Substitutions in a nanobody against a bacterial isomerase

The starting design is a nanobody that sits along a helical, largely acidic face of its target, 5-carboxymethyl-2-hydroxymuconate delta isomerase from Aliicoccus persicus. All structures and outcomes here are computed, and none has been tested by experiment.

Target: MPHLYIEYTDNLDIDITRLLSVSQKALLEFPDIIPVGGLRIRAVKHTDYIIADGQANDGFVHLILKLGAGRTDQVKDEITQHLFDAVSNALDEIFDSQSIALSLELHEFTHPTLKRNNIHARFKK

Starting nanobody: QVQLVESGGGLVQAGGSLRLSCAASGFTISKNYMAWYRQAPGKEREWVAAIGGRSGFTKYADSVKGRFTISRDNAKNTVYLQMNSLKPEDTAVYYCYVVLGRRYWGQGTQVTVSA

Modelled complex:
């Protein structure tokens, strides 16, 4: 069950709609891992934060990808590296003009998930 | 046009070394995750090694760890696979790989390791 959380600071000049679209496209390139009807991406803008020593106008973008367990390390590395590259490439202009940290972490569900999802029906043919 | 062109394969005796090259065009290797795969006769294509685009992080299949090294030259837009201590079981066609909207494969380069 793929969930992506994009957390970012409000001091970055980010086109968040574009970042959501870039992330969606990157993840959907892995259909064996990411069923389209199960993918949920959201962004959370932070207005209260402190970064590093608090003395500059630093910002961050932090990605949390949550997947079901059971994939090999190679598969996990490929999808996380690809997502990181896609988001990083989309942020090139921000990295050129602002002080920013980008990070990504992968979490696997360690206990079975419960699901009821009729979105899948739109993609069965 | 995305293209991947492998070279550097050949015949080598067991214990020998080869360096494979993957010349990339149509995209920037330092911005994209890339990998080497191989396929022996009658077997499925298997992953060998990978290098992260932005991160540069390298990873290897257990069967080649310590013997193979993936690297790149960003100025030449080329990824390398240094293969040392080669064994007959390393005999395969070696493919370069990238995901950019879809999966791209090179034509492959043959590596043959004689006993």
């Amino acid at each position: 069950m793929p969930h992506l959380y994009i957390e970012y600071t409000d001091n970055l000049d980010i086109d968040i709609t574009r970042l959501l679209s870039v992330s969606q496209k990157a993840l959907l390139e892995f259909p064996d891992i990411i069923p389209v009807g199960g993918l949920r991406i959201r962004a959370v803008k932070h207005t209260d934060y402190i970064i590093a020593d608090g003395q500059a106008n630093d910002g961050f973008v932090h990605l949390i990808l949550k997947l079901g367990a059971g994939r090999t390390d190679q598969v996990k590395d490929e999808i996380t590296q690809h997502l990181f590259d896609a988001v990083s490439n989309a942020l090139d202009e921000i990295f050129d003009s602002q002080s920013i940290a980008l990070s990504l972490e992968l979490h696997e569900f360690t206990h079975p998930t419960l699901k009821r999802n009729n979105i899948h029906a739109r993609f069965k043919k | 046009q995305v293209q991947l062109v492998e070279s550097g394969g050949g015949l080598v005796q067991a214990g020998g070394s080869l360096r494979l090259s993957c010349a990339a065009s149509g995209f920037t290797i330092s911005k994209n995750y890339m990998a080497w795969y191989r396929q022996a006769p009658g077997k499925e294509r298997e992953w060998v090694a990978a290098i992260g685009g932005r991160s540069g992080f390298t990873k290897y299949a257990d069967s080649v760890k310590g013997r193979f090294t993936i690297s790149r030259d960003n100025a030449k837009n080329t990824v390398y696979l240094q293969m040392n201590s080669l064994k007959p079981e390393d005999t395969a066609v070696y493919y370069c790989y990238v995901v950019l909207g879809r999966r791209y494969w090179g034509q492959g380069t043959q590596v043959t390791v004689s006993a």

Numbering is sequential along each chain, not by an antibody scheme. The binder's CDR1 and CDR2 loops lie along the target from Asp77 to Asp92, CDR3 reaches Glu29, Glu78 and His82, and the framework meets Gln74. Substitutions are always in the binder, and the residues they touch are the target's. Each variant is made from the best design so far, the template, and compared with it.

1. Tyr33 rests against Glu78 and Gln81 and hydrogen-bonds to Asp85 through its backbone, while Leu100 grazes Glu29. What happens to predicted binding with Tyr33 to Ala and Leu100 to Glu? It probably deteriorates sharply. No reliable complex emerges. Losing the ring and adding an acid near Glu29 could each be responsible.

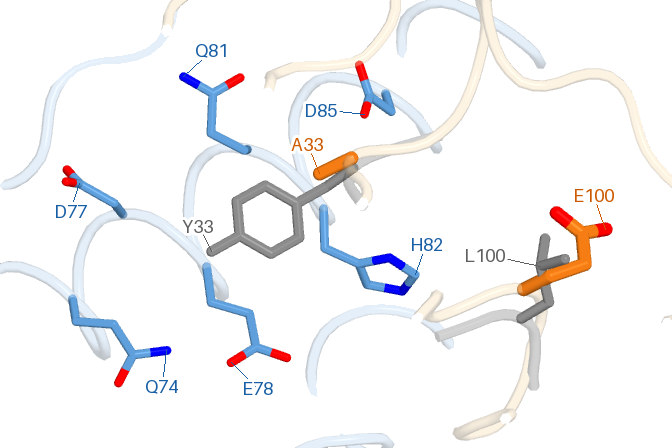
Tyr33 to Ala and Leu100 to Glu, overlaid on the template's pose near Glu78, Gln81 and Asp85, with old side chains gray, new ones orange and target residues blue. Dashes in these pictures mark polar contacts in a single prediction; a bond that most other predictions lack is treated as absent in the text.

2. Lys31 lies against Asn89, hydrogen-bonds to it through the backbone and forms a salt bridge with Asp92. Which is predicted to bind more strongly, the template or a variant with Lys31 to Ser and Tyr33 to Lys? The template, by a wide computed margin. The variant has no dependable placement. Serine cannot form the salt bridge and lysine lacks a flat ring, though the two effects cannot be separated.

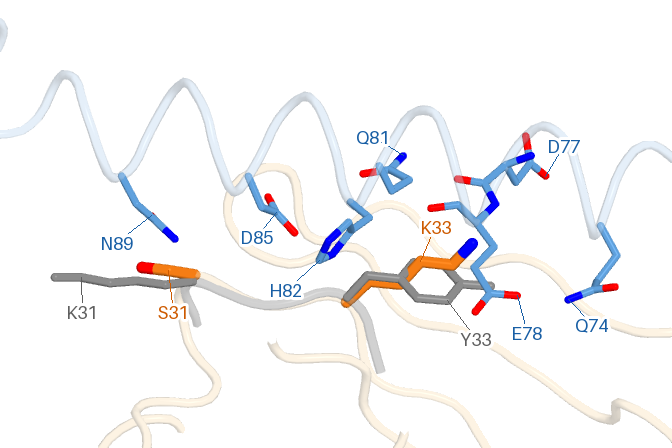
Lys31 to Ser and Tyr33 to Lys, overlaid on the template's pose near Glu78, Gln81, Asp85 and Asn89.

3. Gly53 and Arg54 both make backbone hydrogen bonds to Asp85. Arg54 also covers Phe84, Asp85, Ser88 and Asn89, hydrogen-bonds to Asn89 and pairs with Asp92. Do Gly53 to Ala and Arg54 to Lys disrupt association? Yes, severely, in the prediction. The pose becomes uncertain. A methyl group may crowd the close approach to Asp85, or lysine may cover the helix less well.

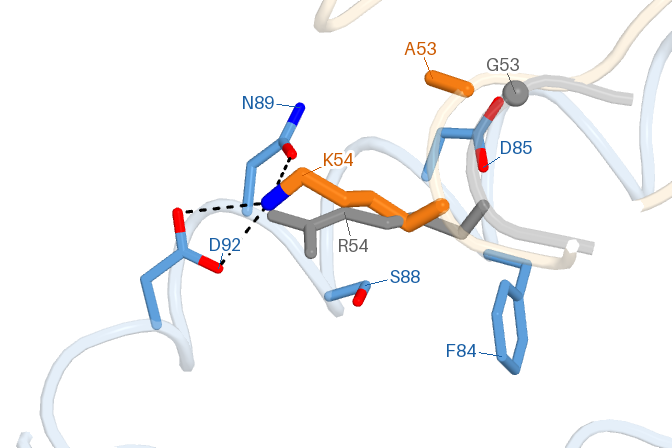
Gly53 to Ala and Arg54 to Lys beside Phe84, Asp85, Ser88, Asn89 and Asp92.

4. Can Tyr33 to Asn, replacing only the ring that lies on Glu78 and Gln81, out-bind the template? No, it is predicted to fall far short. No convincing complex forms. This substitution stands alone and suggests that a small polar group cannot replace the ring's broad surface.

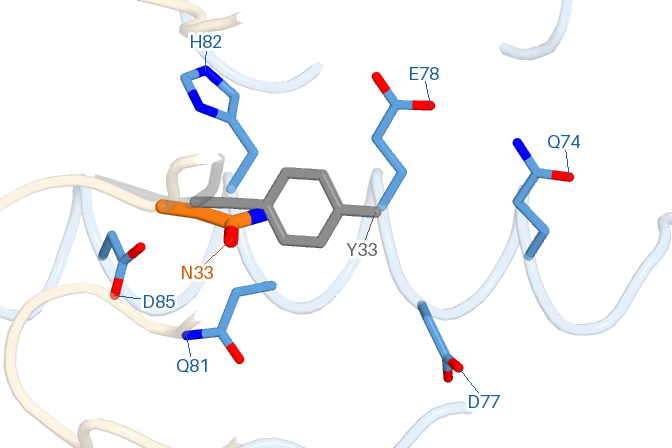
Tyr33 to Asn beside Glu78, Gln81 and Asp85.

5. Tyr97 leans on Glu78 and hydrogen-bonds to it. What does Tyr97 to Arg do to modelled binding? It probably weakens it greatly. The variant finds no trustworthy pose. Although arginine complements glutamate in charge, the site seems to need the shape of tyrosine, whose rigid ring holds a hydroxyl in place.

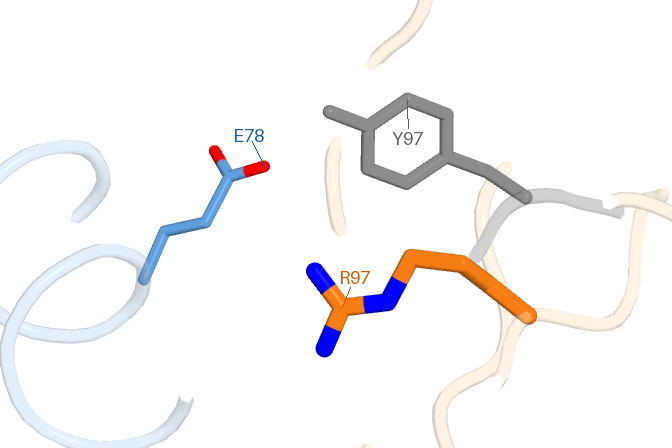
Tyr97 to Arg beside Glu78.

6. The backbone of Gly101 hydrogen-bonds to Glu29, and Arg103 bonds to that residue's backbone. How do Gly101 to Arg and Arg103 to Trp together rank against the template? The template is expected to bind far more strongly. The variant's position is unresolved. Added bulk may distort CDR3, or the bond from Arg103 may be missed.

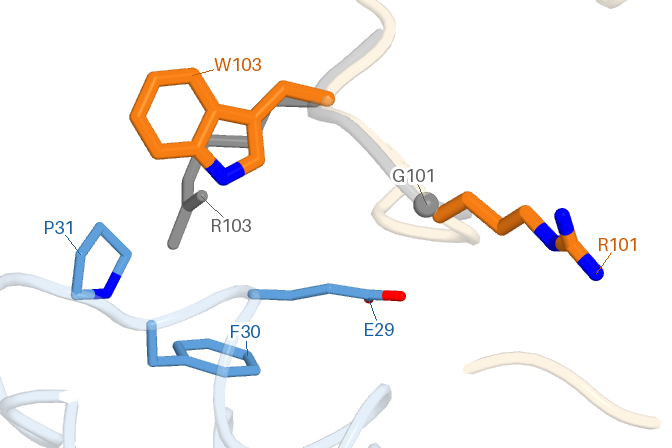
Gly101 to Arg and Arg103 to Trp, overlaid on the template's pose near Glu29, Phe30 and Pro31.

7. Lys31 meets Asn89 and Asp92, and Tyr97 meets Glu78. Do Lys31 to Arg and Tyr97 to Lys disrupt association? Yes, the computed disruption is large. No credible pose remains. Position 97 again trades its ring for a flexible positive chain, which could explain the loss, so arginine at 31 cannot be judged.

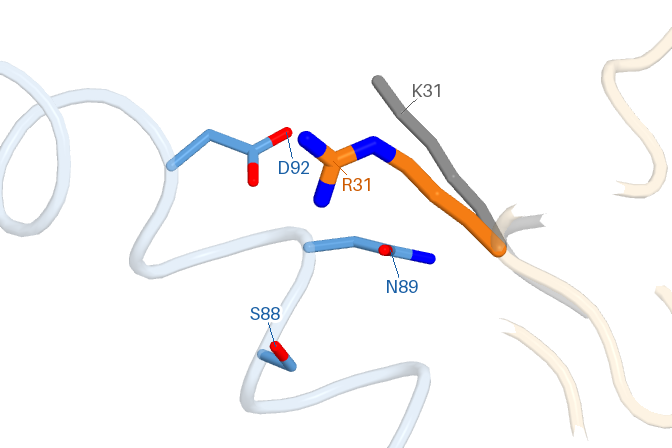
Lys31 to Arg, overlaid on the template's pose near Ser88, Asn89 and Asp92.

8. Arg54 spans the helix from Phe84 to Asp92, while Arg102 has no steady contact. Can Arg54 to Phe with Arg102 to Gly out-bind the template? Yes, it is predicted to, and this variant becomes the template. Phe54 gives up the salt bridge and the hydrogen bond to Asn89 but keeps the packing and backbone bond. Gly102 makes a backbone hydrogen bond to Glu29, and the binder's Val99 gains contact with Phe30 and Glu78. The ring may suit the patch by Phe84, and glycine may let CDR3 settle closer, but neither is tested alone.

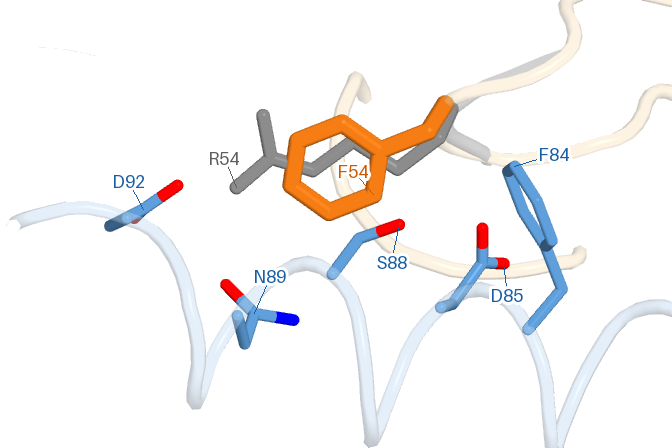
Arg54 to Phe beside Phe84, Asp85, Ser88, Asn89 and Asp92.

9. Phe57 only brushes Gln81. What happens to computed binding with Phe57 to Asp? It probably improves, and the substitution is carried forward. Asp57 also just brushes Gln81, and the binder's Val99 loses contact with Glu78. These contacts do not explain the gain.

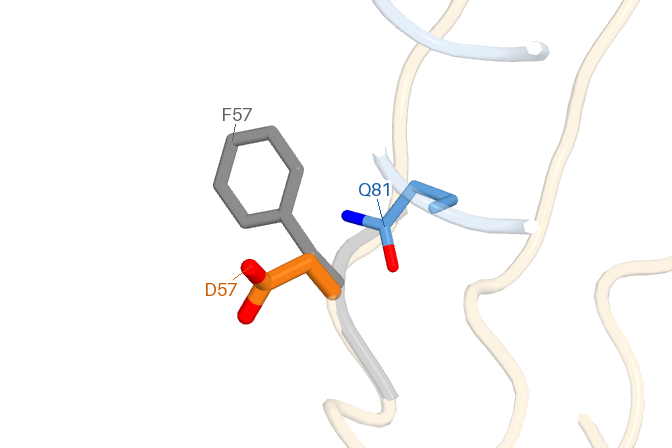
Phe57 to Asp beside Gln81.

10. Gly53 hydrogen-bonds to Asp85, and Tyr97 to Glu78. Which is expected to bind more strongly, the template or a variant with Gly53 to Tyr and Tyr97 to Ser? The template appears much stronger in the prediction. The variant cannot be placed reliably. It plausibly adds bulk where there is little room and removes a ring where one is needed.

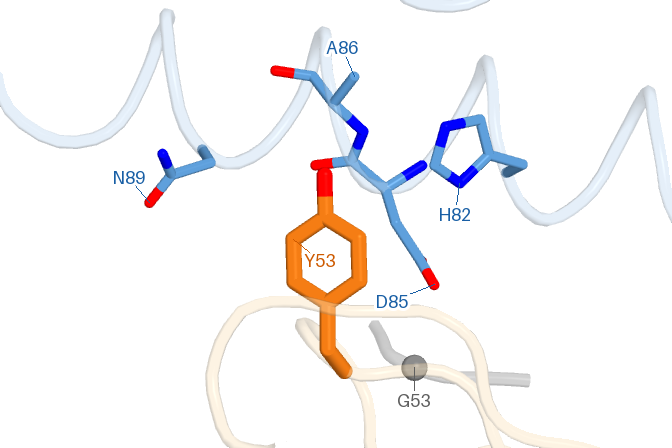
Gly53 to Tyr beside His82, Asp85, Ala86 and Asn89.

11. Phe54 covers Phe84, Asp85, Ser88 and Asn89, and the backbone of Gly102 bonds to Glu29. Do Phe54 to Thr and Gly102 to Lys disrupt association? Yes, heavily, according to the prediction. No dependable pose results. Threonine may be too short to cover the patch, and lysine may undo the fit that glycine allows.

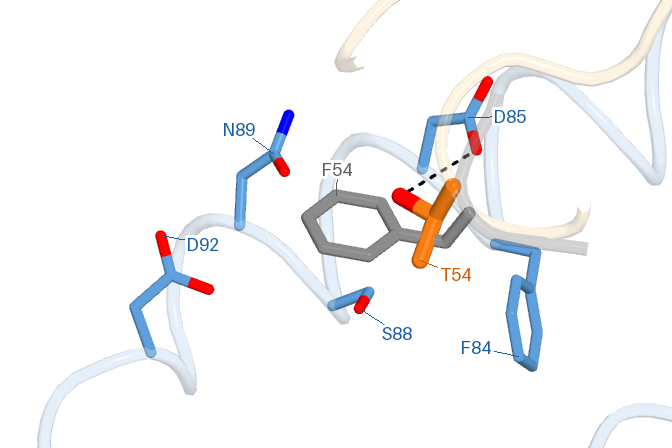
Phe54 to Thr beside Phe84, Asp85, Ser88, Asn89 and Asp92.

12. Val99 nestles against Glu29, Phe30 and His82. Can Val99 to Asn out-bind the template? No, its predicted binding is far weaker. Asn99 retains only His82. The binder's Gly102 and Arg103 lose their hydrogen bonds to Glu29, and Lys31 loses its bond to Asn89. A polar amide probably suits this partly aromatic site poorly, loosening the wider interface.

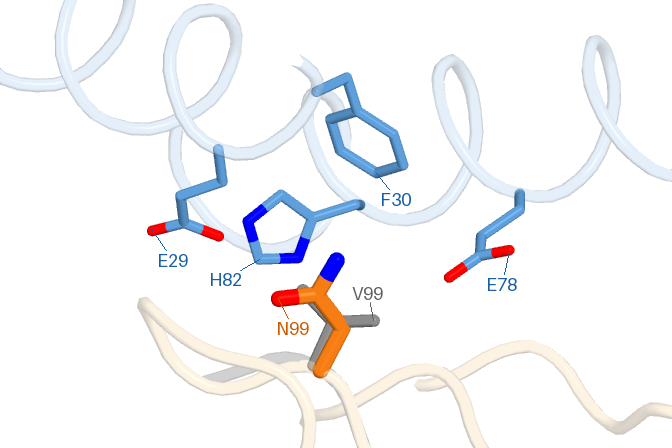
Val99 to Asn beside Glu29, Phe30, Glu78 and His82.

13. Asn32 grazes Asp85, and Val99 sits against Glu29, Phe30 and His82. What happens with Asn32 to Tyr and Val99 to Leu? Binding is predicted to improve, making this the new template. Tyr32 only skims Asp85 and Asn89. Leu99 contacts Phe30, Glu78 and His82, while the binder's Gly101 and Gly102 lose their bonds to Glu29. The longer hydrophobic chain may fill the site better, though Tyr32 could share the credit.

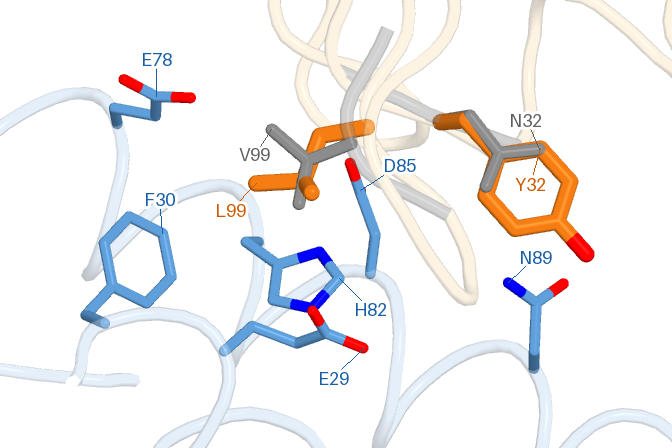
Asn32 to Tyr and Val99 to Leu among Glu29, Phe30, Glu78, His82, Asp85 and Asn89.

14. Lys31 engages Asn89 and Asp92, while Gly101 now hardly touches Glu29. How do Lys31 to Tyr and Gly101 to Asp rank against the template? The template is predicted to bind more strongly. Tyr31 merely brushes Asp85 and Asn89, and Asp101 stays marginal to Glu29. The binder's Arg103 gains a salt bridge with Glu29, apparently too little to offset the lost lysine contacts or the added acid.

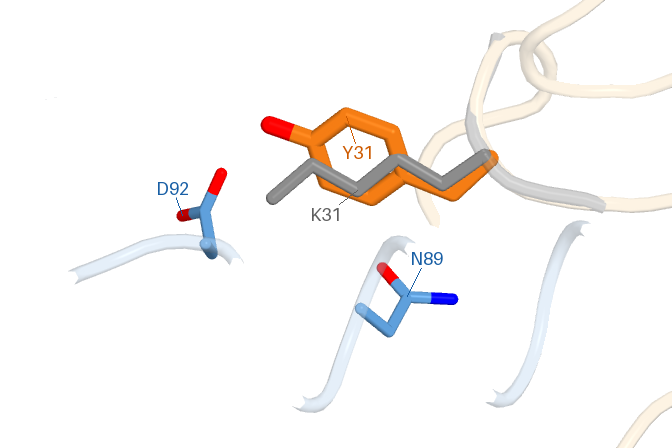
Lys31 to Tyr beside Asn89 and Asp92.

15. Tyr32 lightly touches Asp85 and Asn89. Does Tyr32 to Phe disrupt association? No, predicted association is about the same, and the template stays. Phe32 makes the same faint contacts, so the hydroxyl seems to contribute little.

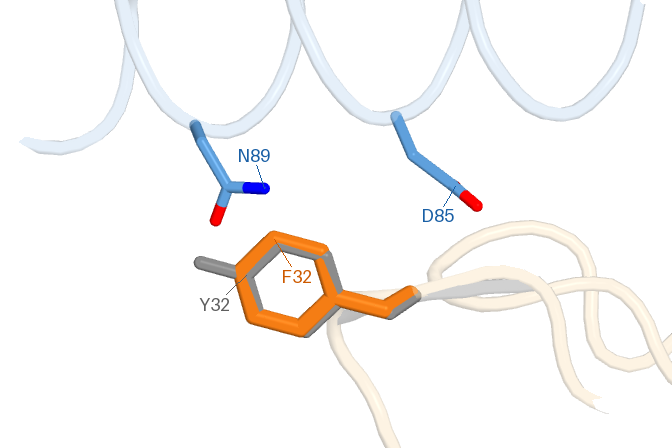
Tyr32 to Phe beside Asp85 and Asn89.

16. Gly53 and Phe54 both hold Asp85 through their backbones, with the ring lying from Phe84 to Asn89. Can Gly53 to Tyr with Phe54 to Gln out-bind the template? No, it is expected to fall far short. The pose is again unreliable. Crowding at 53 would fit every replacement of that glycine, but the lost ring may matter too.

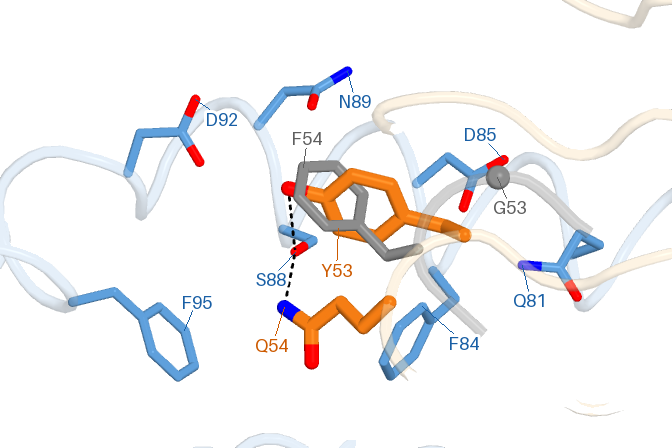
Gly53 to Tyr and Phe54 to Gln near Gln81, Phe84, Asp85, Ser88, Asn89 and Asp92.

17. Phe54 covers Phe84, Asp85, Ser88 and Asn89, and Leu99 lies against Phe30, Glu78 and His82. What happens with Phe54 to Tyr and Leu99 to Val? Binding is expected to deteriorate sharply. Tyr54 keeps the old contacts and adds hydrogen bonds to Asn89 and Asp92, and the binder's Arg103 gains contact with Phe30. However, Val99 misses Glu78, and the binder's Lys31 loses its hold on Asn89. The hydroxyl may compete with that lysine, but the contacts do not fully explain so large a drop.

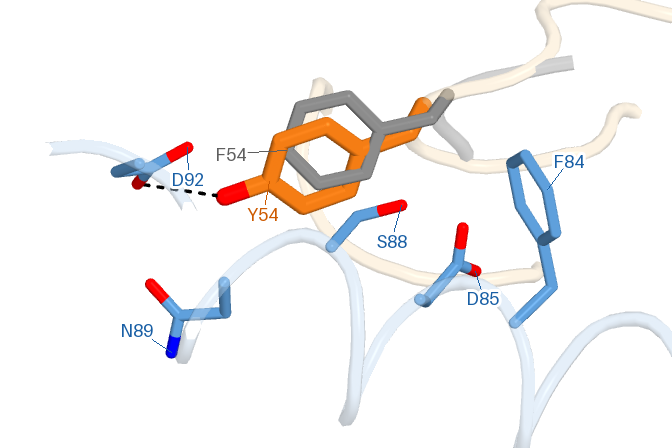
Phe54 to Tyr beside Phe84, Asp85, Ser88, Asn89 and Asp92.

The best design overall is variant 13, which carries Asn32 to Tyr, Arg54 to Phe, Phe57 to Asp, Val99 to Leu and Arg102 to Gly. It has a confidently modelled interface and is predicted to bind far better than the start.

Final nanobody: QVQLVESGGGLVQAGGSLRLSCAASGFTISKYYMAWYRQAPGKEREWVAAIGGFSGDTKYADSVKGRFTISRDNAKNTVYLQMNSLKPEDTAVYYCYVLLGGRYWGQGTQVTVSA

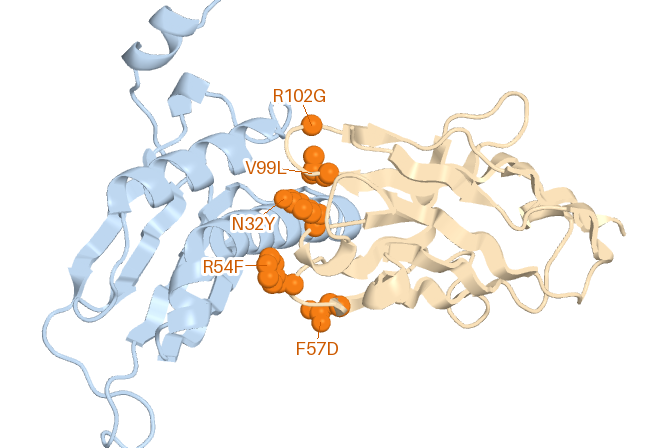
The whole final complex, with the target pale blue, the binder pale orange and side chains that differ from the start as orange spheres.

What does this target want from a binder? The predictions favor rings and hydrophobic side chains laid against its helical face: Tyr33 on Glu78 and Gln81, Tyr97 on Glu78, Phe54 from Phe84 to Asn89, and Leu99 among Phe30, Glu78 and His82. Single substitutions support the need for tyrosine at 33 and 97 and a nonpolar residue at 99, while the case for Phe54, and for leucine over valine, rests on paired changes.

Around this core, the favored binder keeps Gly53 close to Asp85, Lys31 paired with Asp92 and Arg103 bonded to the backbone of Glu29. Its Ser55 hydrogen-bonds to Gln81 and its Trp47 rests on Gln74, though neither is varied. At the edges, aspartate is preferred to phenylalanine at 57, glycine is carried at 102, and either tyrosine or phenylalanine serves at 32.

The predictions argue against small or polar replacements at 33, 54 and 99, bulk at 53, and trading either core tyrosine for a positive charge simply because the target is acidic. Extra hydrogen bonds alone do not ensure better predicted binding.